Substitutions in a nanobody against Protein yippee-like

Target, Protein yippee-like from Metazoa: MVRISKPKTFQAYLDDCHRRYSCAHCRAHLANHDDLISKSFQGSQGRAYLFNSVVNVGCGPAEERVLLTGLHAVADIHCNCKTTLGWKYEQAFESSQKYKEGKYIIELNHMIKDNGWD

Starting nanobody, numbered sequentially along the chain: QVQLVESGGGLVQAGGSLRLSCAASGFTVSTNDMGWYRQAPGKEREFVAAIFSIGGSTYYADSVKGRFTISRDNAKNTVYLQMNSLKPEDTAVYYCAVADSRGRGGGESVGYWGQGTQVTVSS

Backbone model:
């Protein structure tokens, strides 16, 4: 009797989420729509979404950068397939910007809607 | 080529007002996120105000909120900082900034700075 389950191809899965965002390149699950905080961000290649949490991403080194709204520590993020996705806010030094700490930006051009969207 | 030229700085008494201007060339103010920073002697450059191209949202440092107003005039390709109720603590070189719309970064990274304009507030 063999009880070998099929191995998952990704680090984490969002199989039960109602509306899911996935990597446009490799289709790895990235985020649950319920974790979307804001659609009002902009990246280098167009519109970007701020998420409370994401899966299947790796972070580059955090670097202090002078952003238009003050000093932040940010890290670039990439999919497990190495596709560039956006960045993570590690620290925000202005009080009005603290809500971004620990949150993730994914650029729309790097993701697709692939579950529960009708 | 991108250029930002600040003007309107000077010496003013506490409680007074100044309006700074930032004339932009090499890009369009209406489609770029822009802001103001300042640097007092012996201190790090600090955020003052920002205006975003999408929606025109504005943000301010706590120390200037309610006293300073950032605005833009798209026809003149210029961003303004109206500074009211000035305090000696507002003494600094004020820099105009624009986000790098072409480069990589944390999205809102400042890409270009102006040369700065001195504001001195006497007590």
């Amino acid at each position: 009797m063999v009880r070998i389950s099929k191995p998952k191809t990704f680090q984490a899965y969002l199989d039960d989420c109602h509306r899911r965002y996935s990597c446009a390149h490799c289709r790895a699950h990235l985020a649950n729509h319920d974790d979307l905080i804001s659609k009002s961000f902009q990246g280098s290649q167009g519109r970007a979404y701020l998420f409370n949490s994401v899966v299947n991403v790796g972070c580059g080194p955090a670097e202090e950068r002078v952003l238009l709204t003050g000093l932040h520590a940010v890290a670039d993020i990439h999919c497990n397939c190495k596709t560039t996705l956006g960045w993570k806010y590690e620290q925000a030094f202005e009080s009005s910007q603290k809500y971004k700490e620990g949150k993730y930006i994914i650029e729309l051009n790097h993701m697709i809607k692939d579950n529960g969207w009708d | 080529q991108v250029q930002l030229v600040e003007s309107g700085g000077g010496l003013v008494q506490a409680g007074g007002s100044l309006r700074l201007s930032c004339a932009a060339s090499g890009f369009t103010v209406s489609t770029n996120d822009m802001g103001w920073y300042r640097q007092a002697p012996g201190k790090e450059r600090e955020f003052v105000a920002a205006i975003f191209s999408i929606g025109g949202s504005t943000y301010y440092a706590d120390s200037v909120k309610g006293r300073f107003t950032i605005s833009r005039d798209n026809a003149k390709n210029t961003v303004y900082l109206q500074m009211n109720s000035l305090k000696p603590e507002d003494t600094a070189v004020y820099y105009c900034a624009v986000a790098d719309s072409r480069g990589r970064g944390g999205g809102e990274s400042v890409g270009y700075w102006g040369q700065g304009t001195q504001v001195t507030v006497s007590s």

All structures and outcomes here are computed rather than measured, each substitution's effect being inferred from a modelled interface.

Mutant 1. Binder Ala97, in CDR3, grazes target Leu68. Is the Ala97Tyr mutant predicted to hold the target as well as the starting sequence? Result: No, far less well. No reliable pose emerges, probably because an aromatic ring needs more room than this site offers. The starting design remains the parent sequence, the best so far.

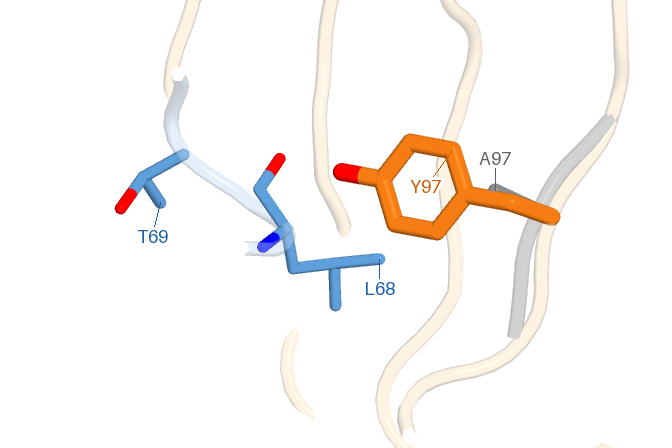
Ala97Tyr overlaid on the parent pose near target Leu68 and Thr69, with the old side chain gray, the new one orange and target residues blue. Each close-up shows one of several predicted models, with close polar atoms joined by dashes; some don't hold up in repeat predictions, and the text doesn't count them.

Mutant 2. In CDR3, binder Gly107 brushes target Gln42, Gly43 and Trp87, while binder Val110 packs against target Val66 and Leu68 and forms a backbone hydrogen bond with Val66. Does Gly107Glu/Val110Ala weaken or strengthen predicted binding? Result: It weakens it greatly, leaving the pose uncertain. Glutamate may crowd the loop, or alanine may sacrifice hydrophobic packing.

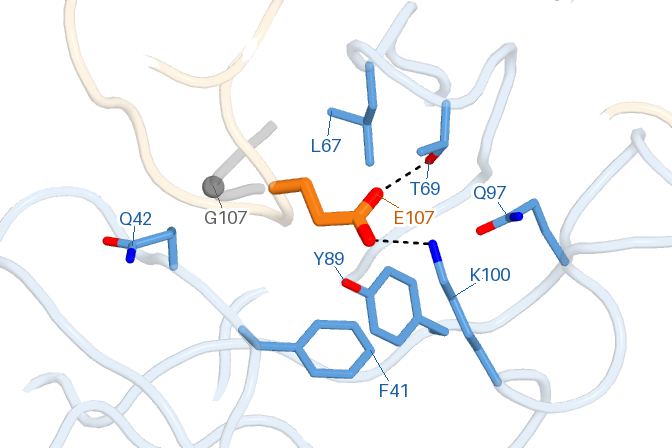
Gly107Glu with target Phe41, Gln42, Tyr89 and Lys100.

Mutant 3. Binder Met34, in CDR1, has only marginal contact with target Leu68. Does Met34Val retain, exceed or fall short of the parent's predicted binding? Result: It retains it. Valine makes the same faint contact, suggesting that either hydrophobic residue serves. The parent sequence is unchanged.

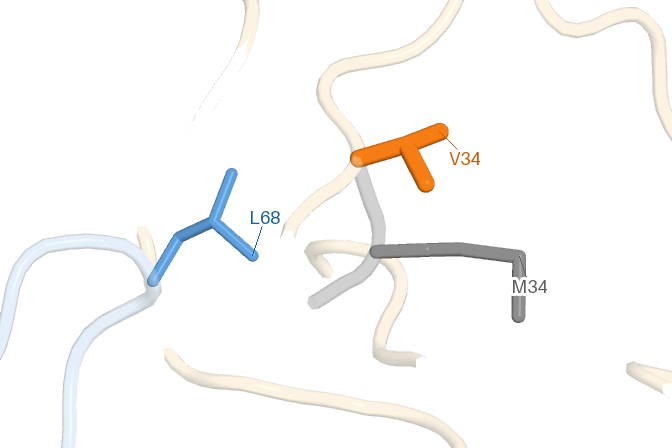
Met34Val beside target Leu68.

Mutant 4. Binder Tyr59, in CDR2, rests on target Thr69, and binder Gly106 skims target Trp87. Which way does predicted affinity move with Tyr59Thr/Gly106Trp? Result: It stays about level. The threonine hydrogen-bonds to target Ser96 and Gln97, and the tryptophan lies against target Glu63, Arg65, Val74, Ala75 and Asp76. Binder Val110 loses its packing on target Val66, so gains and losses may cancel. Neither substitution is kept.

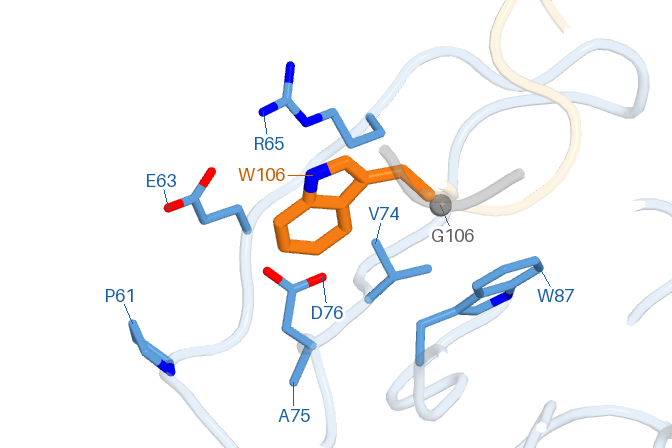
Gly106Trp with target Glu63, Arg65, Val74, Ala75 and Asp76.

Mutant 5. Binder Ile54, in CDR2, lightly touches target Gln42. Is it true that Ile54Asn would impair predicted recognition? Result: Not true; recognition stays steady. Asparagine finds no lasting contact, and binder Val110 again slips off target Val66. Isoleucine apparently contributes little in this pose, though it stays in the parent sequence.

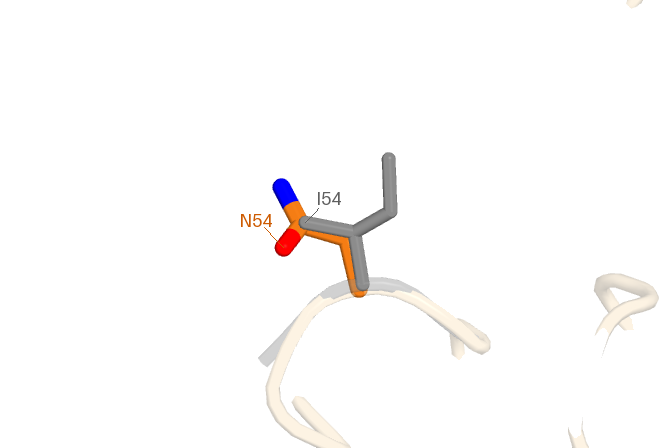
Ile54Asn with the parent overlaid on the mutant's pose and no target residue near enough to draw.

Mutant 6. Binder Asp33, in CDR1, packs against target Leu68, and binder Ser109 brushes target Val66 and Leu67. Is Asp33Glu/Ser109Asp expected to hold on as well as the parent? Result: No, less well. The new aspartate forms a salt bridge with target Arg65, but the glutamate only grazes Leu68. Lost packing, or extra charge beside a hydrophobic patch, may outweigh the ion pair.

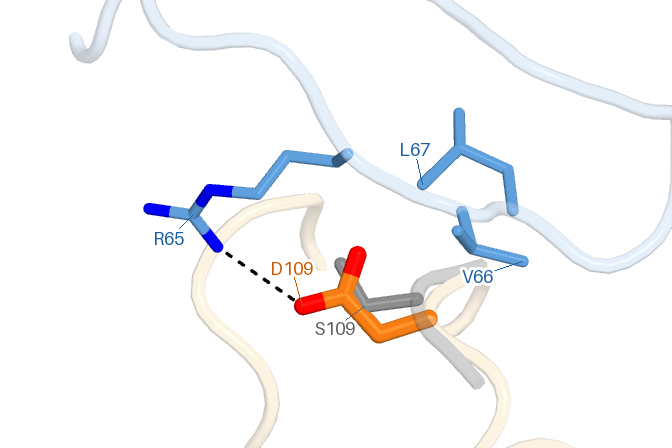
Ser109Asp with target Arg65, Val66 and Leu67.

Mutant 7. Binder Asp33 and Val110 both lean on target Leu68, and Val110 also holds target Val66. Does Asp33Ile/Val110Phe strengthen or weaken modelled binding? Result: It weakens it sharply, and no dependable pose is found. More hydrophobic bulk might seem to suit a leucine, but either side chain could have the wrong shape for this spot.

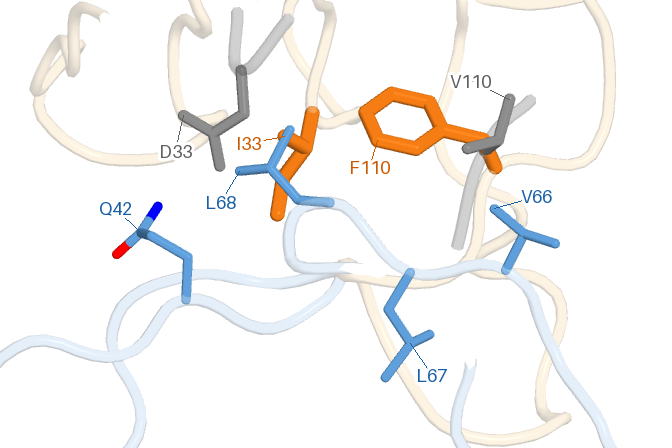
Asp33Ile/Val110Phe with target Gln42, Val66, Leu67 and Leu68.

Mutant 8. Binder Ala99, in CDR3, just reaches target Leu68, which binder Val110 also contacts. Does Ala99Phe/Val110Leu match, exceed or fall short of the parent's predicted binding? Result: It falls far short, with no trustworthy pose. Crowding around Leu68 is plausible. Alanine, phenylalanine and leucine at binder position 110 all accompany large losses, but none is tested alone.

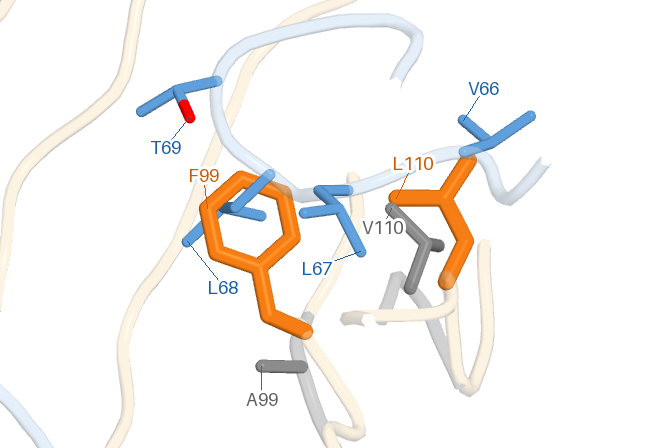
Ala99Phe/Val110Leu overlaid on the parent pose near target Val66, Leu67, Leu68 and Thr69.

Mutant 9. In CDR2, binder Ala50 sits against target Leu68 and binder Ile54 skims target Gln42. Where does predicted affinity go with Ala50Asn/Ile54Lys? Result: Downward, and the pose becomes uncertain. A larger, polar asparagine may suit the leucine poorly, although the lysine could also be responsible.

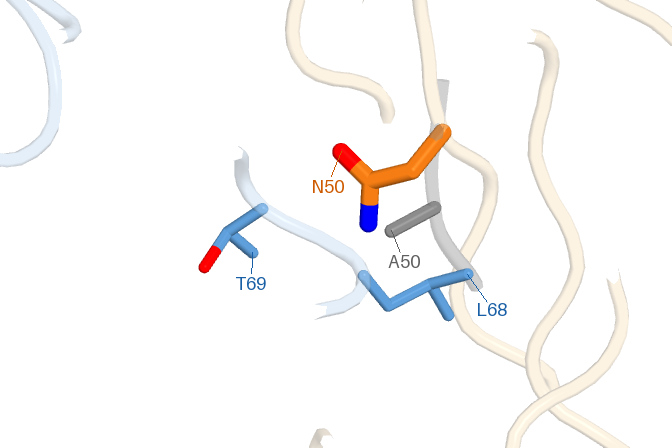
Ala50Asn beside target Leu68 and Thr69.

Mutant 10. Binder Gly103, in CDR3, has no lasting target contact. Would Gly103Asn impair recognition in the model? Result: No, recognition holds steady. Asparagine grazes target Ser44, while binder Arg104 loses its salt bridge to target Asp76, hinting that this bridge is dispensable. The parent is still the starting sequence.

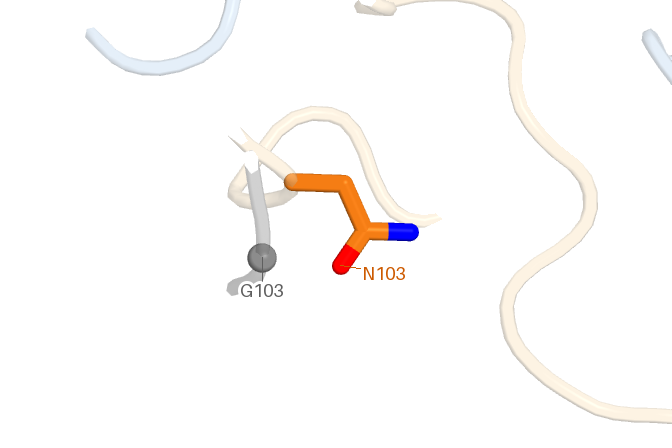
Gly103Asn, with no target residue near enough to draw.

Mutant 11. Binder Phe52, in CDR2, packs against target Thr69, and binder Gly105, in CDR3, brushes target Arg65, Asp76 and Trp87. Is Phe52Asn/Gly105Tyr predicted to hold on as well as the parent? Result: Yes, and better. Asparagine makes no stable contact, but tyrosine settles against target Arg65, Leu67, Val74 and Trp87. Binder Ala50 and Tyr59 lose their packing on target Leu68 and Thr69, respectively, and binder Val110 loses its backbone bond. Covering the largely hydrophobic patch probably compensates, though neither substitution is isolated. Both enter the parent sequence.

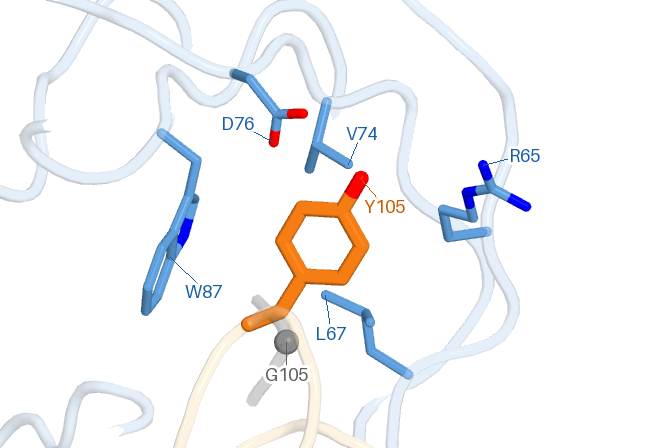
Gly105Tyr with target Arg65, Leu67, Val74 and Trp87, the parent overlaid on the mutant's pose.

Mutant 12. Binder Ala99 grazes target Leu68, while binder Arg104 pairs with target Asp76 but lies near the like-charged target Arg65. Does Ala99Gly/Arg104Pro weaken or strengthen predicted binding? Result: It strengthens it. Glycine still grazes Leu68, and proline skims target Trp87. Binder Tyr105 gains a hydrogen bond to Arg65, and binder Ala50 and Tyr59 now pack against target Thr69 and Ser96, respectively, though binder Glu108 loses its packing on target Tyr89. Relieved repulsion or a reshaped loop may explain the gain. Both substitutions are carried forward.

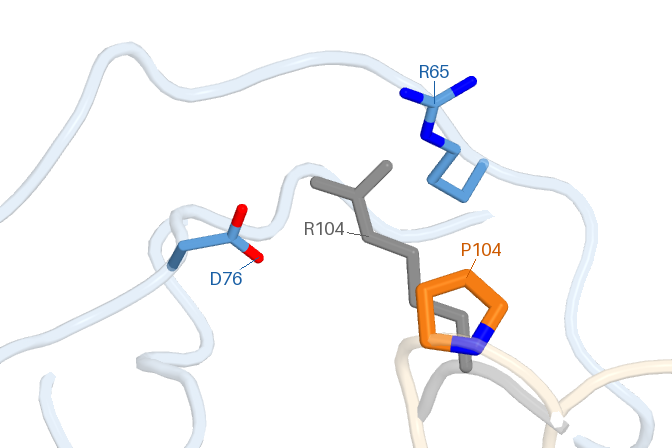
Arg104Pro with target Arg65 and Asp76.

Mutant 13. Binder Pro104 lightly touches target Trp87, and binder Gly106 brushes target Gln42, Gly43, Ser44 and Trp87. Does Pro104Met/Gly106Ile retain, exceed or fall short of the parent's modelled binding? Result: It falls far short, without a reliable pose. The loop may now depend on proline's rigidity or glycine's backbone freedom. Size alone is a doubtful explanation, since mutant 4 tolerates tryptophan at 106, albeit in an earlier parent.

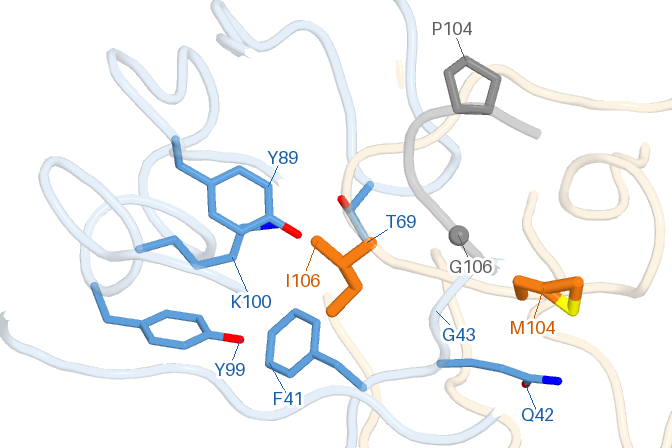
Pro104Met/Gly106Ile overlaid on the parent pose near target Phe41, Gln42, Gly43 and Tyr89.

Mutant 14. Binder Gly35 just reaches target Leu68, and binder Ile54 now packs against target Ser40, Gln42 and Arg47. Which way does Gly35Arg/Ile54Met move predicted affinity? Result: Steeply downward, with no dependable pose. A long, charged arginine probably fits badly beside Leu68, but methionine may also disturb the packing that isoleucine has acquired.

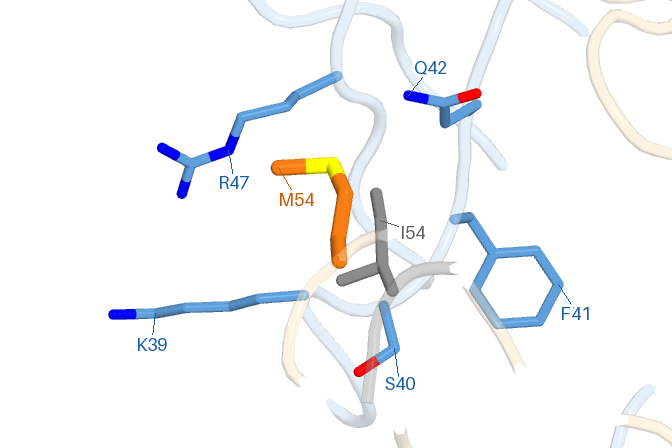
Ile54Met with target Ser40, Gln42 and Arg47.

Mutant 15. Binder Tyr105 hydrogen-bonds to target Arg65 and packs against it and target Leu67, Val74 and Trp87. Is it true that Tyr105Val would impair predicted recognition? Result: Not true; recognition improves. Valine keeps the contacts with Leu67, Val74 and Trp87 and adds target Tyr89, while binder Pro104 now packs against Arg65. A compact nonpolar side chain seems to fit well enough to outweigh the lost hydrogen bond. Valine joins the parent sequence.

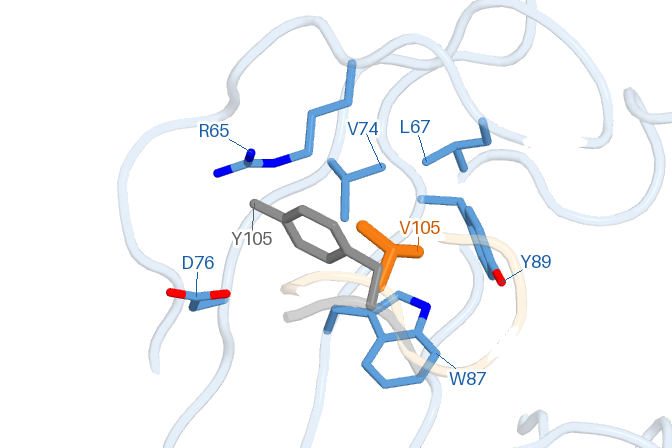
Tyr105Val with target Arg65, Leu67, Val74, Trp87 and Tyr89.

Mutant 16. Binder Asn32, in CDR1, skims target Gln42, and binder Ala97 grazes target Leu68. Is Asn32His/Ala97Pro expected to hold on as well as the parent? Result: No, far less well. Histidine has no lasting contact, and proline still grazes Leu68. These small contact changes do not explain the loss, though proline might distort the backbone at the base of CDR3.

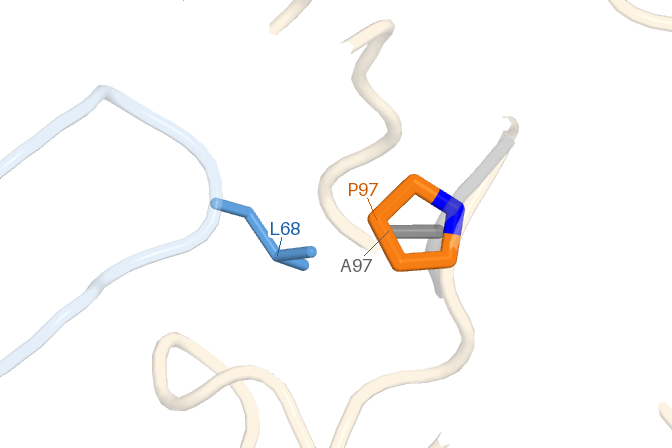
Ala97Pro beside target Leu68.

The best design is mutant 15, which differs from the start by Phe52Asn/Ala99Gly/Arg104Pro/Gly105Val. It is predicted to bind far better, with a confidently modelled interface.

Final sequence: QVQLVESGGGLVQAGGSLRLSCAASGFTVSTNDMGWYRQAPGKEREFVAAINSIGGSTYYADSVKGRFTISRDNAKNTVYLQMNSLKPEDTAVYYCAVGDSRGPVGGESVGYWGQGTQVTVSS

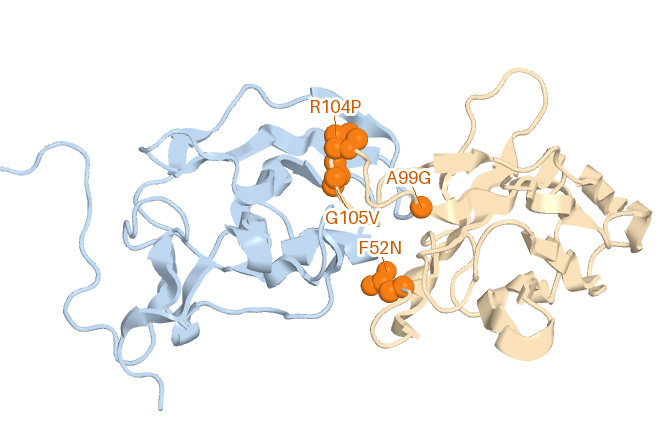
The final complex, with the target pale blue, the binder pale orange and side chains that differ from the start as orange spheres.

The predictions favor a binder that closely covers target Val66 through Gly70. Framework Tyr37 and Phe47 supply aromatic packing there, with Tyr37 also hydrogen-bonding to the target backbone, and binder Val110 lies against target Leu67 and Leu68. Binder position 105 favors a compact hydrophobic residue facing target Leu67, Val74, Trp87 and Tyr89. Binder Glu108 provides a salt bridge to target Lys100 and hydrogen bonds to target Thr69, Tyr89 and the Leu68 backbone. At the edges, binder Thr31, Ser53 and Gly107 hydrogen-bond to target Gln42, with binder Ile54 packed alongside, while binder Tyr59 and Asp62 meet the target helix at Ser95 to Gln97. Several of these contacts, including those of Tyr37, Phe47 and Glu108, are never tested by substitution.

The predictions also favor small residues at binder positions 35, 50, 97 and 99, valine at 110, proline at 104 and glycine at 107, although most of that evidence comes from paired substitutions. They argue against adding bulk or charge around target Leu68, and against assuming that a salt bridge to target Arg65 or Asp76 will improve a design.